# Mutating a minibinder against a thioredoxin domain

A tryptophan on a surface loop is the most distinctive residue of this site on a thioredoxin domain-containing protein from Streptomycetaceae. The binder is a helical minibinder of 93 residues.

Target sequence: MAAVGVHHPKEDAEFDFVLAHVGGPVLAYFWGVWAAACKDLEPVVKDVAREYAGRVAVVRTDIVRCPAATKRYEVLGAPTFVLIRDGEAVATTTEATDGAGVRAFLDAHL

Starting binder: QIKNDLIRRLLEKAKKLRDKLKEKLRRARRDSDDDDDDDIFTLRLYLSMAYQMIEQLNQFTEDGDDDDDDDDDDDWLEEMIETLRTIAKYVDD

Structure prediction before any mutation:
Amino acid sequence: MAAVGVHHPKEDAEFDFVLAHVGGPVLAYFWGVWAAACKDLEPVVKDVAREYAGRVAVVRTDIVRCPAATKRYEVLGAPTFVLIRDGEAVATTTEATDGAGVRAFLDAHL
Amino acid sequence: QIKNDLIRRLLEKAKKLRDKLKEKLRRARRDSDDDDDDDIFTLRLYLSMAYQMIEQLNQFTEDGDDDDDDDDDDDWLEEMIETLRTIAKYVDD
């Protein structure tokens, strides 16, 4: 069954599975409960996933539960957005803390 | 009242973990020439998380009973507890 909207891998193996099977660029949204800005981003990320459906797959990645993904993409805090193509980070931002920021990041790098 | 006691206990735990992480990071940097070491990366990340968790827990108690929805607070606290457990497991092993 194809996932619609935001992918929520529960751990590194599921993160790897999603990256291998979505067949296009991935916006990895690295989040954590300790980061106040992530509360405001939850509805934003859902809207972005719908708005950019077919152009990018959004993967909401828990920094704590996905430590290998966090290390692989050199994430040192939350929120961090990484645009991934073919398993490689094409662009990264820690400055996208609202919807305008996330959309600008995607529009600049897609 | 019970939530305030839990928040205080979590704050004490977070501060203890912060201090352990600082000492472990200091030792790891003394023993390694390479800041790209996997242990140093994780210690830096977890230390940053601990500082931010302390800040969020302090704000929660400082704001007092703002009458926010209890279900949202309970979910937040459960995630905070689980995050602290994960850091503690890493630090203690």
């Amino acid at each position: 069954m194809a996932a619609v909207g935001v992918h929520h891998p529960k751990e590194d193996a599921e993160f790897d599975f999603v990256l291998a099977h979505v067949g296009g660029p991935v916006l990895a949204y690295f989040w954590g409960v300790w980061a106040a800005a992530c509360k405001d981003l939850e509805p934003v990320v859902k809207d972005v996933a719908r708005e950019y459906a077919g152009r990018v797959a959004v993967v909401r990645t828990d920094i704590v539960r996905c430590p290998a993904a966090t290390k692989r993409y050199e994430v040192l805090g939350a929120p961090t957005f990484v645009l991934i193509r073919d398993g490689e980070a094409v662009a990264t931002t820690t400055e996208a803390t609202d919807g305008a920021g996330v959309r600008a990041f995607l529009d600049a790098h897609l | 009242q019970i939530k305030n006691d839990l928040i205080r206990r979590l704050l004490e735990k977070a501060k203890k973990l912060r201090d352990k992480l600082k000492e472990k990071l200091r030792r790891a940097r003394r023993d390694s020439d390479d800041d790209d070491d996997d242990d140093i990366f994780t210690l830096r990340l977890y230390l940053s998380m601990a500082y931010q968790m302390i800040e969020q827990l302090n704000q929660f108690t400082e704001d007092g009973d703002d009458d926010d929805d209890d279900d949202d607070d309970d979910d937040w606290l459960e995630e905070m507890i689980e995050t602290l457990r994960t850091i503690a497991k890493y630090v203690d092993d």

At the start, the target's tryptophan, W34, meets binder residues M49, Q52 and M53 of helix 2 and T83 of helix 3. Helix 2 also reaches target I63, K71 and L76, while helix 3 covers target V33 and V64. Every mutation is in the binder and is made on the running best, initially the starting design. All structures and effects come from computation, and none is measured experimentally.

## 1. D71E

Binder D71, in helix 3, has no lasting contact with the target. Lengthening it to glutamate has a neutral predicted effect, and the mutation is not kept. E71 also stays clear of the target. Binder M80 gains contact with target V33, and binder T83 with target V64, without evident benefit.

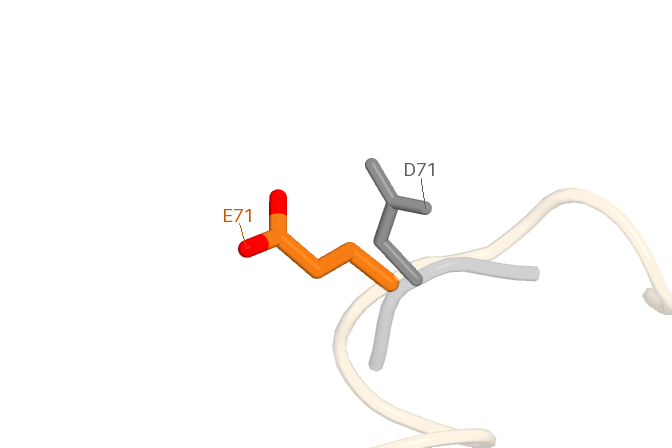
D71E, with the old binder overlaid on the new pose, the old side chain gray and the new one orange; target residues, blue in other close-ups, are too distant to appear. These views use one predicted model apiece and draw its polar contacts as dashes; the text follows the consensus of the predictions, so the two can differ.

## 2. T86E

T86E puts a charge on helix 3 where threonine rests against target V64. The modelled interface is about as good as before, so T86 stays. Glutamate still meets V64, probably through its methylene groups. Elsewhere, binder Q56 gains hydrogen bonds to the backbone of target V33 and W34, while binder F41 loses part of its packing, and these changes may cancel.

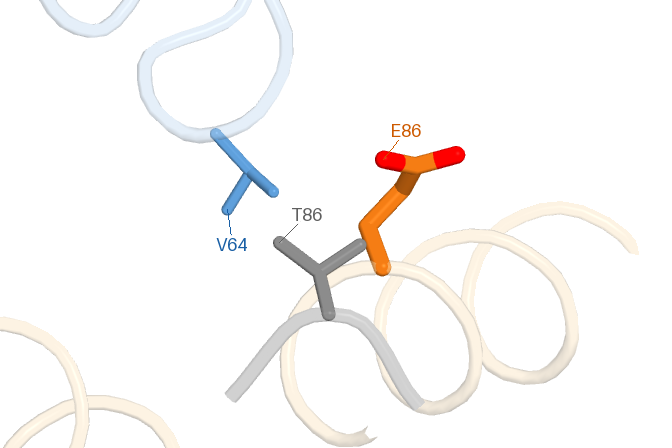
T86E beside target V64.

## 3. F41T/Q56N

Both mutations shorten side chains in helix 2. F41 lies across target T70, K71, E74, V75 and L76, while Q56 only grazes target W34 and A36. Predicted affinity is essentially unchanged, and the pair is set aside. T41 just brushes L76, and N56 forms a hydrogen bond to the W34 backbone. This trial alone cannot distinguish two neutral mutations from two opposing ones.

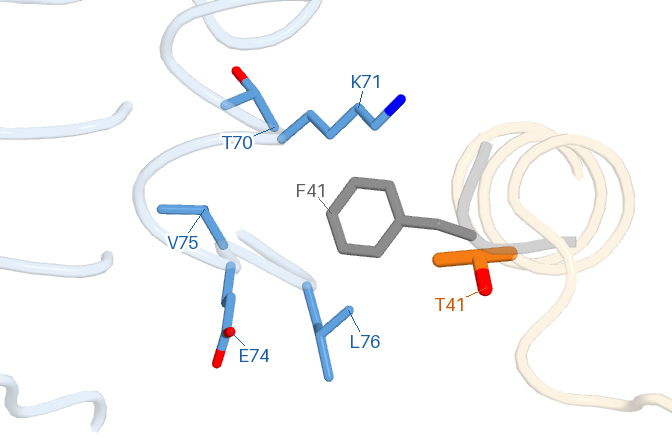
F41T with target T70, K71, E74, V75 and L76.

## 4. M53F

M53F places an aromatic ring in helix 2, where methionine leans on target W34. The variant is predicted to bind about as tightly as the running best and is not adopted. F53 touches both V33 and W34 of the target, and binder D73 gains a salt bridge to target K39. Either hydrophobic side chain seems adequate here.

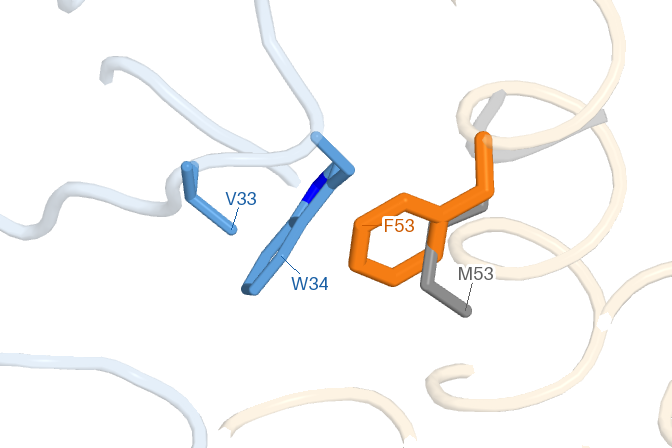
M53F next to target V33 and W34.

## 5. D38E

Binder D38, in helix 2, lies against target K71 and forms a salt bridge with it. Glutamate makes no appreciable difference to the prediction, so D38 remains. E38 keeps the charge but has no persistent target contact, which suggests that this salt bridge contributes little in the starting design.

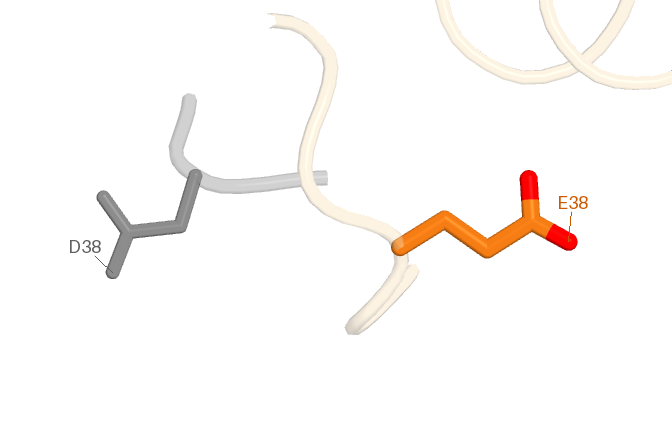
D38E, with the old binder overlaid on the new pose and no target residue near enough to show.

## 6. E79D

E79D shortens an acidic side chain in helix 3 that sits against target V33. The predicted effect is negligible, and E79 is retained. Aspartate still reaches V33, so the extra methylene appears dispensable.

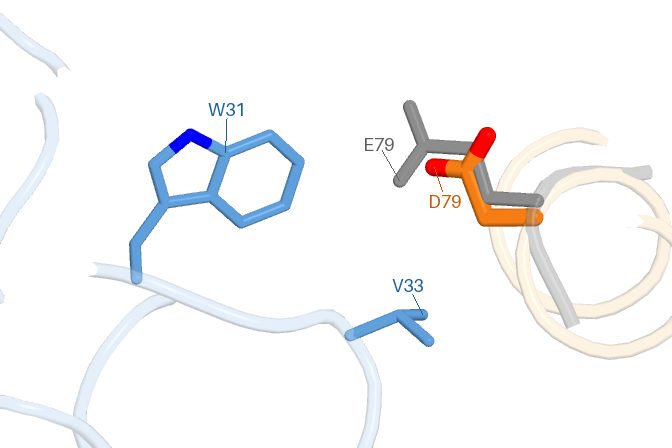
E79D with target W31 and V33.

## 7. F41T

F41T now comes alone, removing the helix 2 ring that covers target T70, K71 and E74 through L76. The modelled interface improves, and this variant becomes the running best.

T41 makes no stable target contact, and the binder shifts. Binder Q56 now hydrogen-bonds to the backbone of target V33 and W34, and binder M49 reaches target V64, while binder D38 and L45 lose their packing. The ring may have held the helix in a less favorable position, although the same Q56 bonds appear in trial 2 without a net gain. Comparison with trial 3 suggests that Q56N cancels the benefit, perhaps because the shorter amide reaches the loop backbone less well.

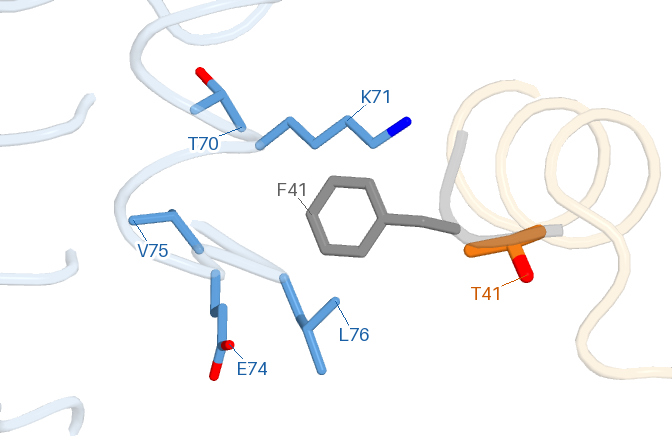
F41T and target residues T70, K71, E74, V75 and L76.

## 8. M49G

M49G strips the side chain from a helix 2 position touching target W34 and V64. This is expected to enhance affinity, and the mutation is carried forward. G49 hardly meets W34, but binder D38 regains its packing against target K71, binder L45 returns to target I63, and binder Y46 settles on target V64. Glycine usually costs helix stability, so the likely compensation is that less bulk lets neighboring residues seat better.

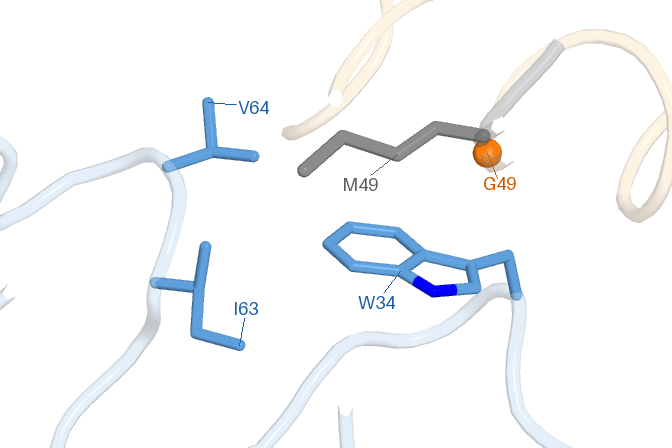
M49G among target W34, I63 and V64.

## 9. Q1S/Y90F

Q1S alters the binder's N-terminus, and Y90F removes a hydroxyl from helix 3. Neither original residue has a lasting contact with the target. The predicted effect is positive, and both mutations join the running best. S1 and F90 remain off the interface, so contacts do not explain the gain, and neither mutation can be credited separately.

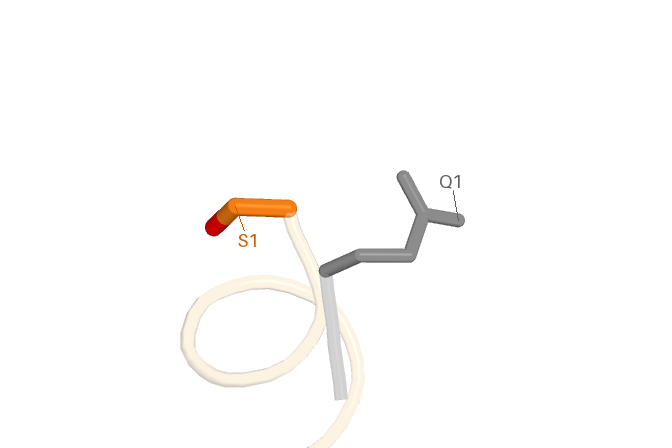
Q1S, with no target residue close enough to draw.

## 10. E82D

Binder E82, in helix 3, forms a salt bridge with target R65. With aspartate in its place, expected affinity holds level, and the running best stands. D82 preserves the bridge, plausibly because the flexible arginine can accommodate either length of acid.

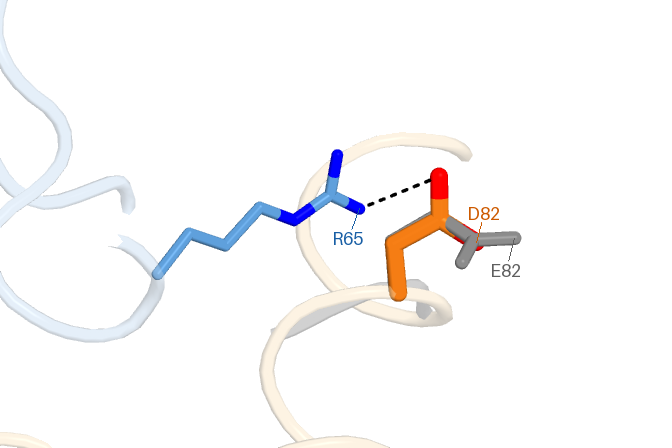
E82D beside target R65.

## 11. D73H/T83M

Both positions lie in helix 3, where D73 forms a salt bridge with target K39 and T83 nestles against target V33 and W34. The modelled interface deteriorates sharply, and the pair is rejected. H73 has a hydrogen bond to K39 in place of the salt bridge, while M83 touches V33 and W34 and extends to target V64. Lost charge pairing, crowding beside the tryptophan, or both could be responsible.

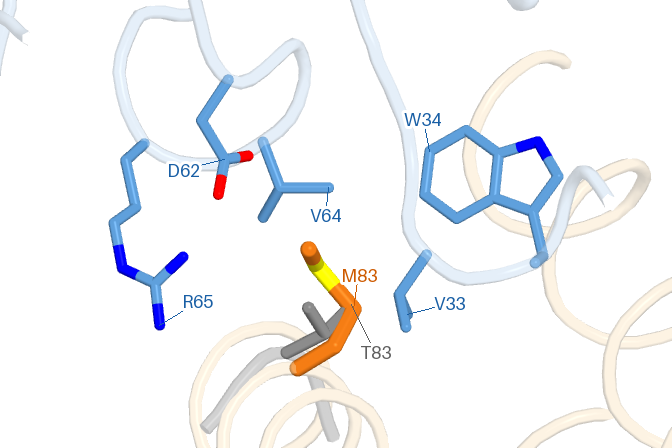
T83M with target V33, W34, D62, V64 and R65.

## 12. D38F/Q56P

These helix 2 mutations replace D38, which pairs with target K71, and Q56, which hydrogen-bonds to the backbone of target V33 and W34. The variant is predicted to bind more weakly and is dropped. F38 lies against target P67 and A68 instead, P56 only skims W34, and binder T83 and I87 lose contact with target W34 and V64, respectively. Proline cannot donate hydrogen bonds and tends to distort helices, making it a plausible cause, but D38F may share the blame.

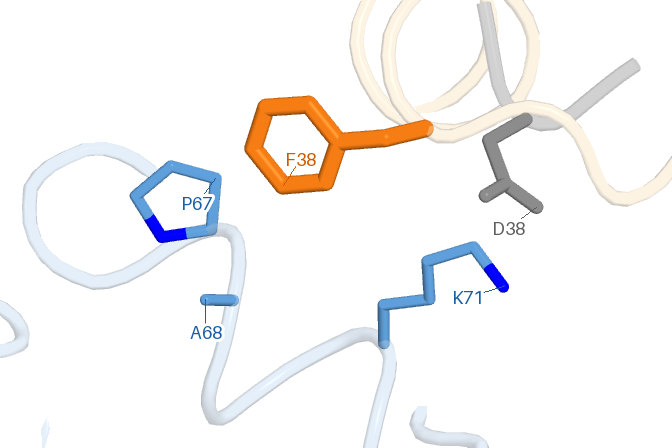
D38F near target P67, A68 and K71.

## 13. E62R

E62R reverses a charge on binder helix 2, at a position with no regular target partner. The predicted effect is neutral, and the glutamate stays. Arginine finds no partner either, which probably explains the indifference to charge.

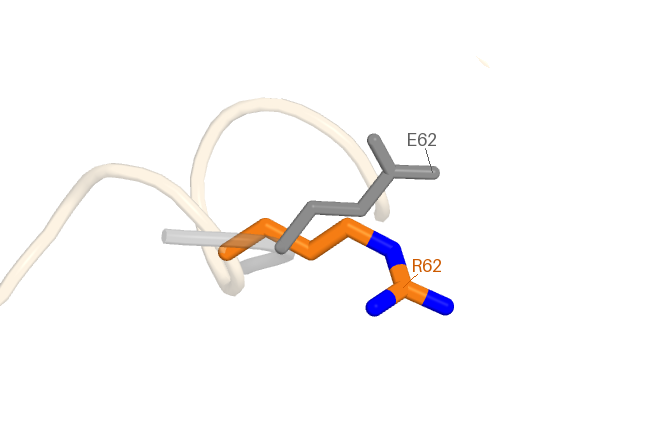
E62R, with no target residue in drawing range.

## 14. T86L

T86L makes the helix 3 side chain facing target V64 larger and fully hydrophobic. The design is predicted to bind more tightly and becomes the running best. L86 has the same partner, so the gain probably lies in the quality of that contact. Leucine can offer valine more nonpolar surface than threonine or the glutamate of trial 2, though the latter was tried in an earlier design.

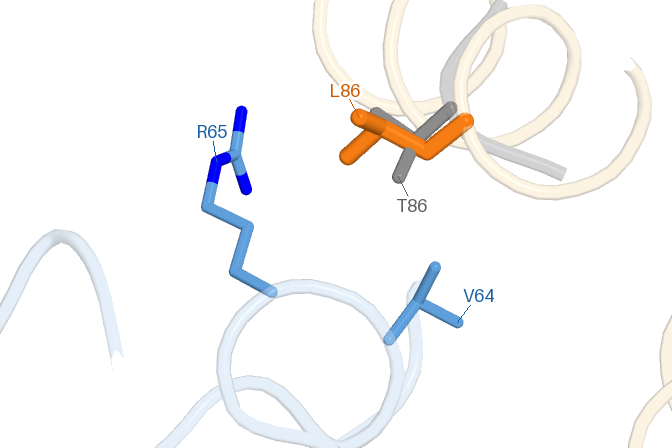
T86L alongside target V64 and R65.

## 15. L45S

Binder L45, in helix 2, sits against target I63 and L76. Replacing it with serine is expected to reduce affinity, so leucine is retained. S45 scarcely reaches either residue, and a small polar group likely leaves this hydrophobic patch poorly covered.

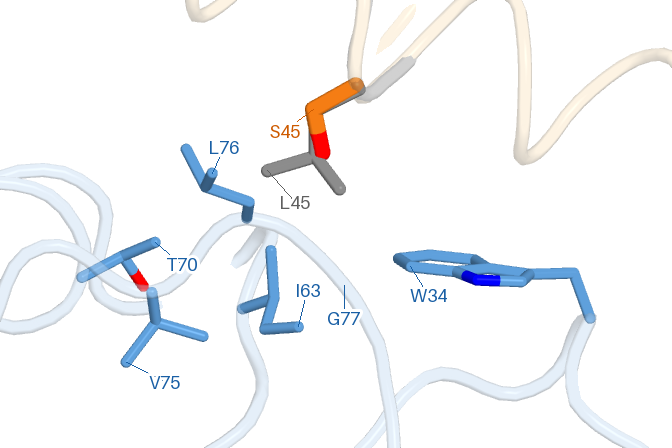
L45S with target W34, I63, T70, V75, L76 and G77.

## 16. L77I

L77I moves the branch point of a helix 3 side chain that has no sustained target contact. The modelled interface neither improves nor deteriorates, and the mutation is left behind. I77 also stays off the target, consistent with a conservative swap outside the binding surface.

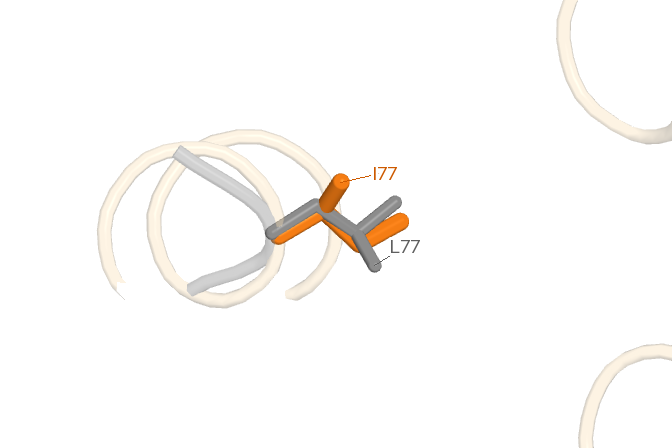
L77I, with no target residue near enough to appear.

## 17. S32G/G49A

Binder S32 lies in a loop without steady target contact, and binder G49, in helix 2, just brushes target W34. Changing them to glycine and alanine leaves predicted affinity about the same, and neither mutation is kept. A49 now packs against W34, as does binder L45. There seems to be room for a methyl group at position 49, although its effect is not separated from that of S32G.

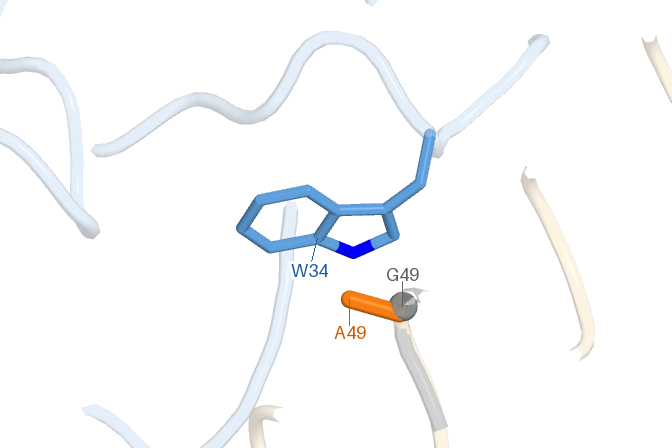
G49A beside target W34.

## 18. L45V

L45V shortens the helix 2 side chain touching target I63 and L76 while keeping it hydrophobic. The predicted effect is neutral, and L45 remains. Valine holds on to L76 but no longer packs against I63. Set beside the serine result, this suggests that nonpolar character matters more here than exact length.

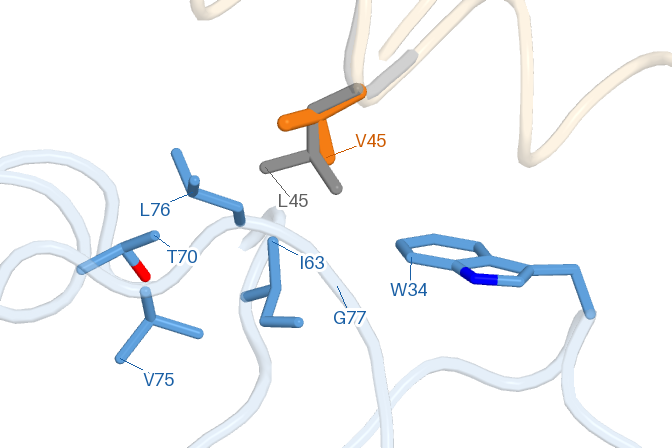
L45V among target W34, I63, T70, V75, L76 and G77.

## The final design and what the target wants

The overall best design carries Q1S/F41T/M49G/T86L/Y90F. Its interface is modelled with confidence, and the predicted improvement over the start is large.

Final binder: SIKNDLIRRLLEKAKKLRDKLKEKLRRARRDSDDDDDDDITTLRLYLSGAYQMIEQLNQFTEDGDDDDDDDDDDDWLEEMIETLRLIAKFVDD

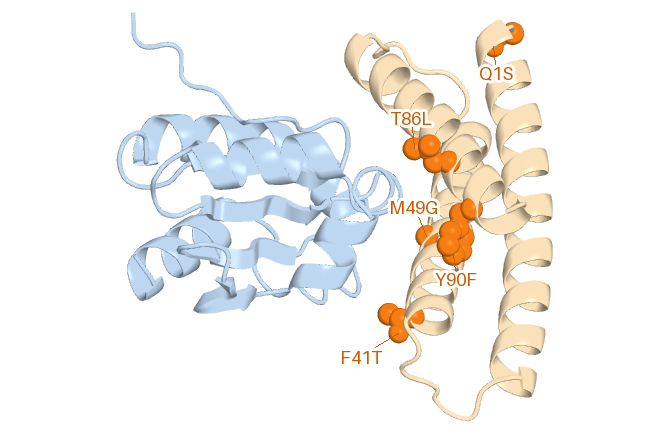
The final complex, with the target pale blue, the binder pale orange and the side chains that differ from the start as orange spheres.

The predictions favor a binder that surrounds the target's V33 and W34 loop. Binder Q52, M53 and T83 meet W34, while binder W76, E79, M80 and T83 cover V33. Binder Q56 and W76 add hydrogen bonds to the loop's backbone, with glutamine apparently preferable to asparagine at 56.

Nearby, the predictions favor aliphatic side chains on the target's aliphatic surface: leucine or valine at binder position 45, toward target L76, and leucine at 86, which joins binder Y46 and I87 around target V64. Binder acids D38, D73 and E79 pair with target K71, K39 and R65, respectively, though no trial shows any one bridge to be essential.

Small residues are favored at binder positions 41 and 49, even though larger ones touch more of the target themselves. The changes predicted to be worth avoiding are serine at 45, the D38F/Q56P pair and, above all, the D73H/T83M pair.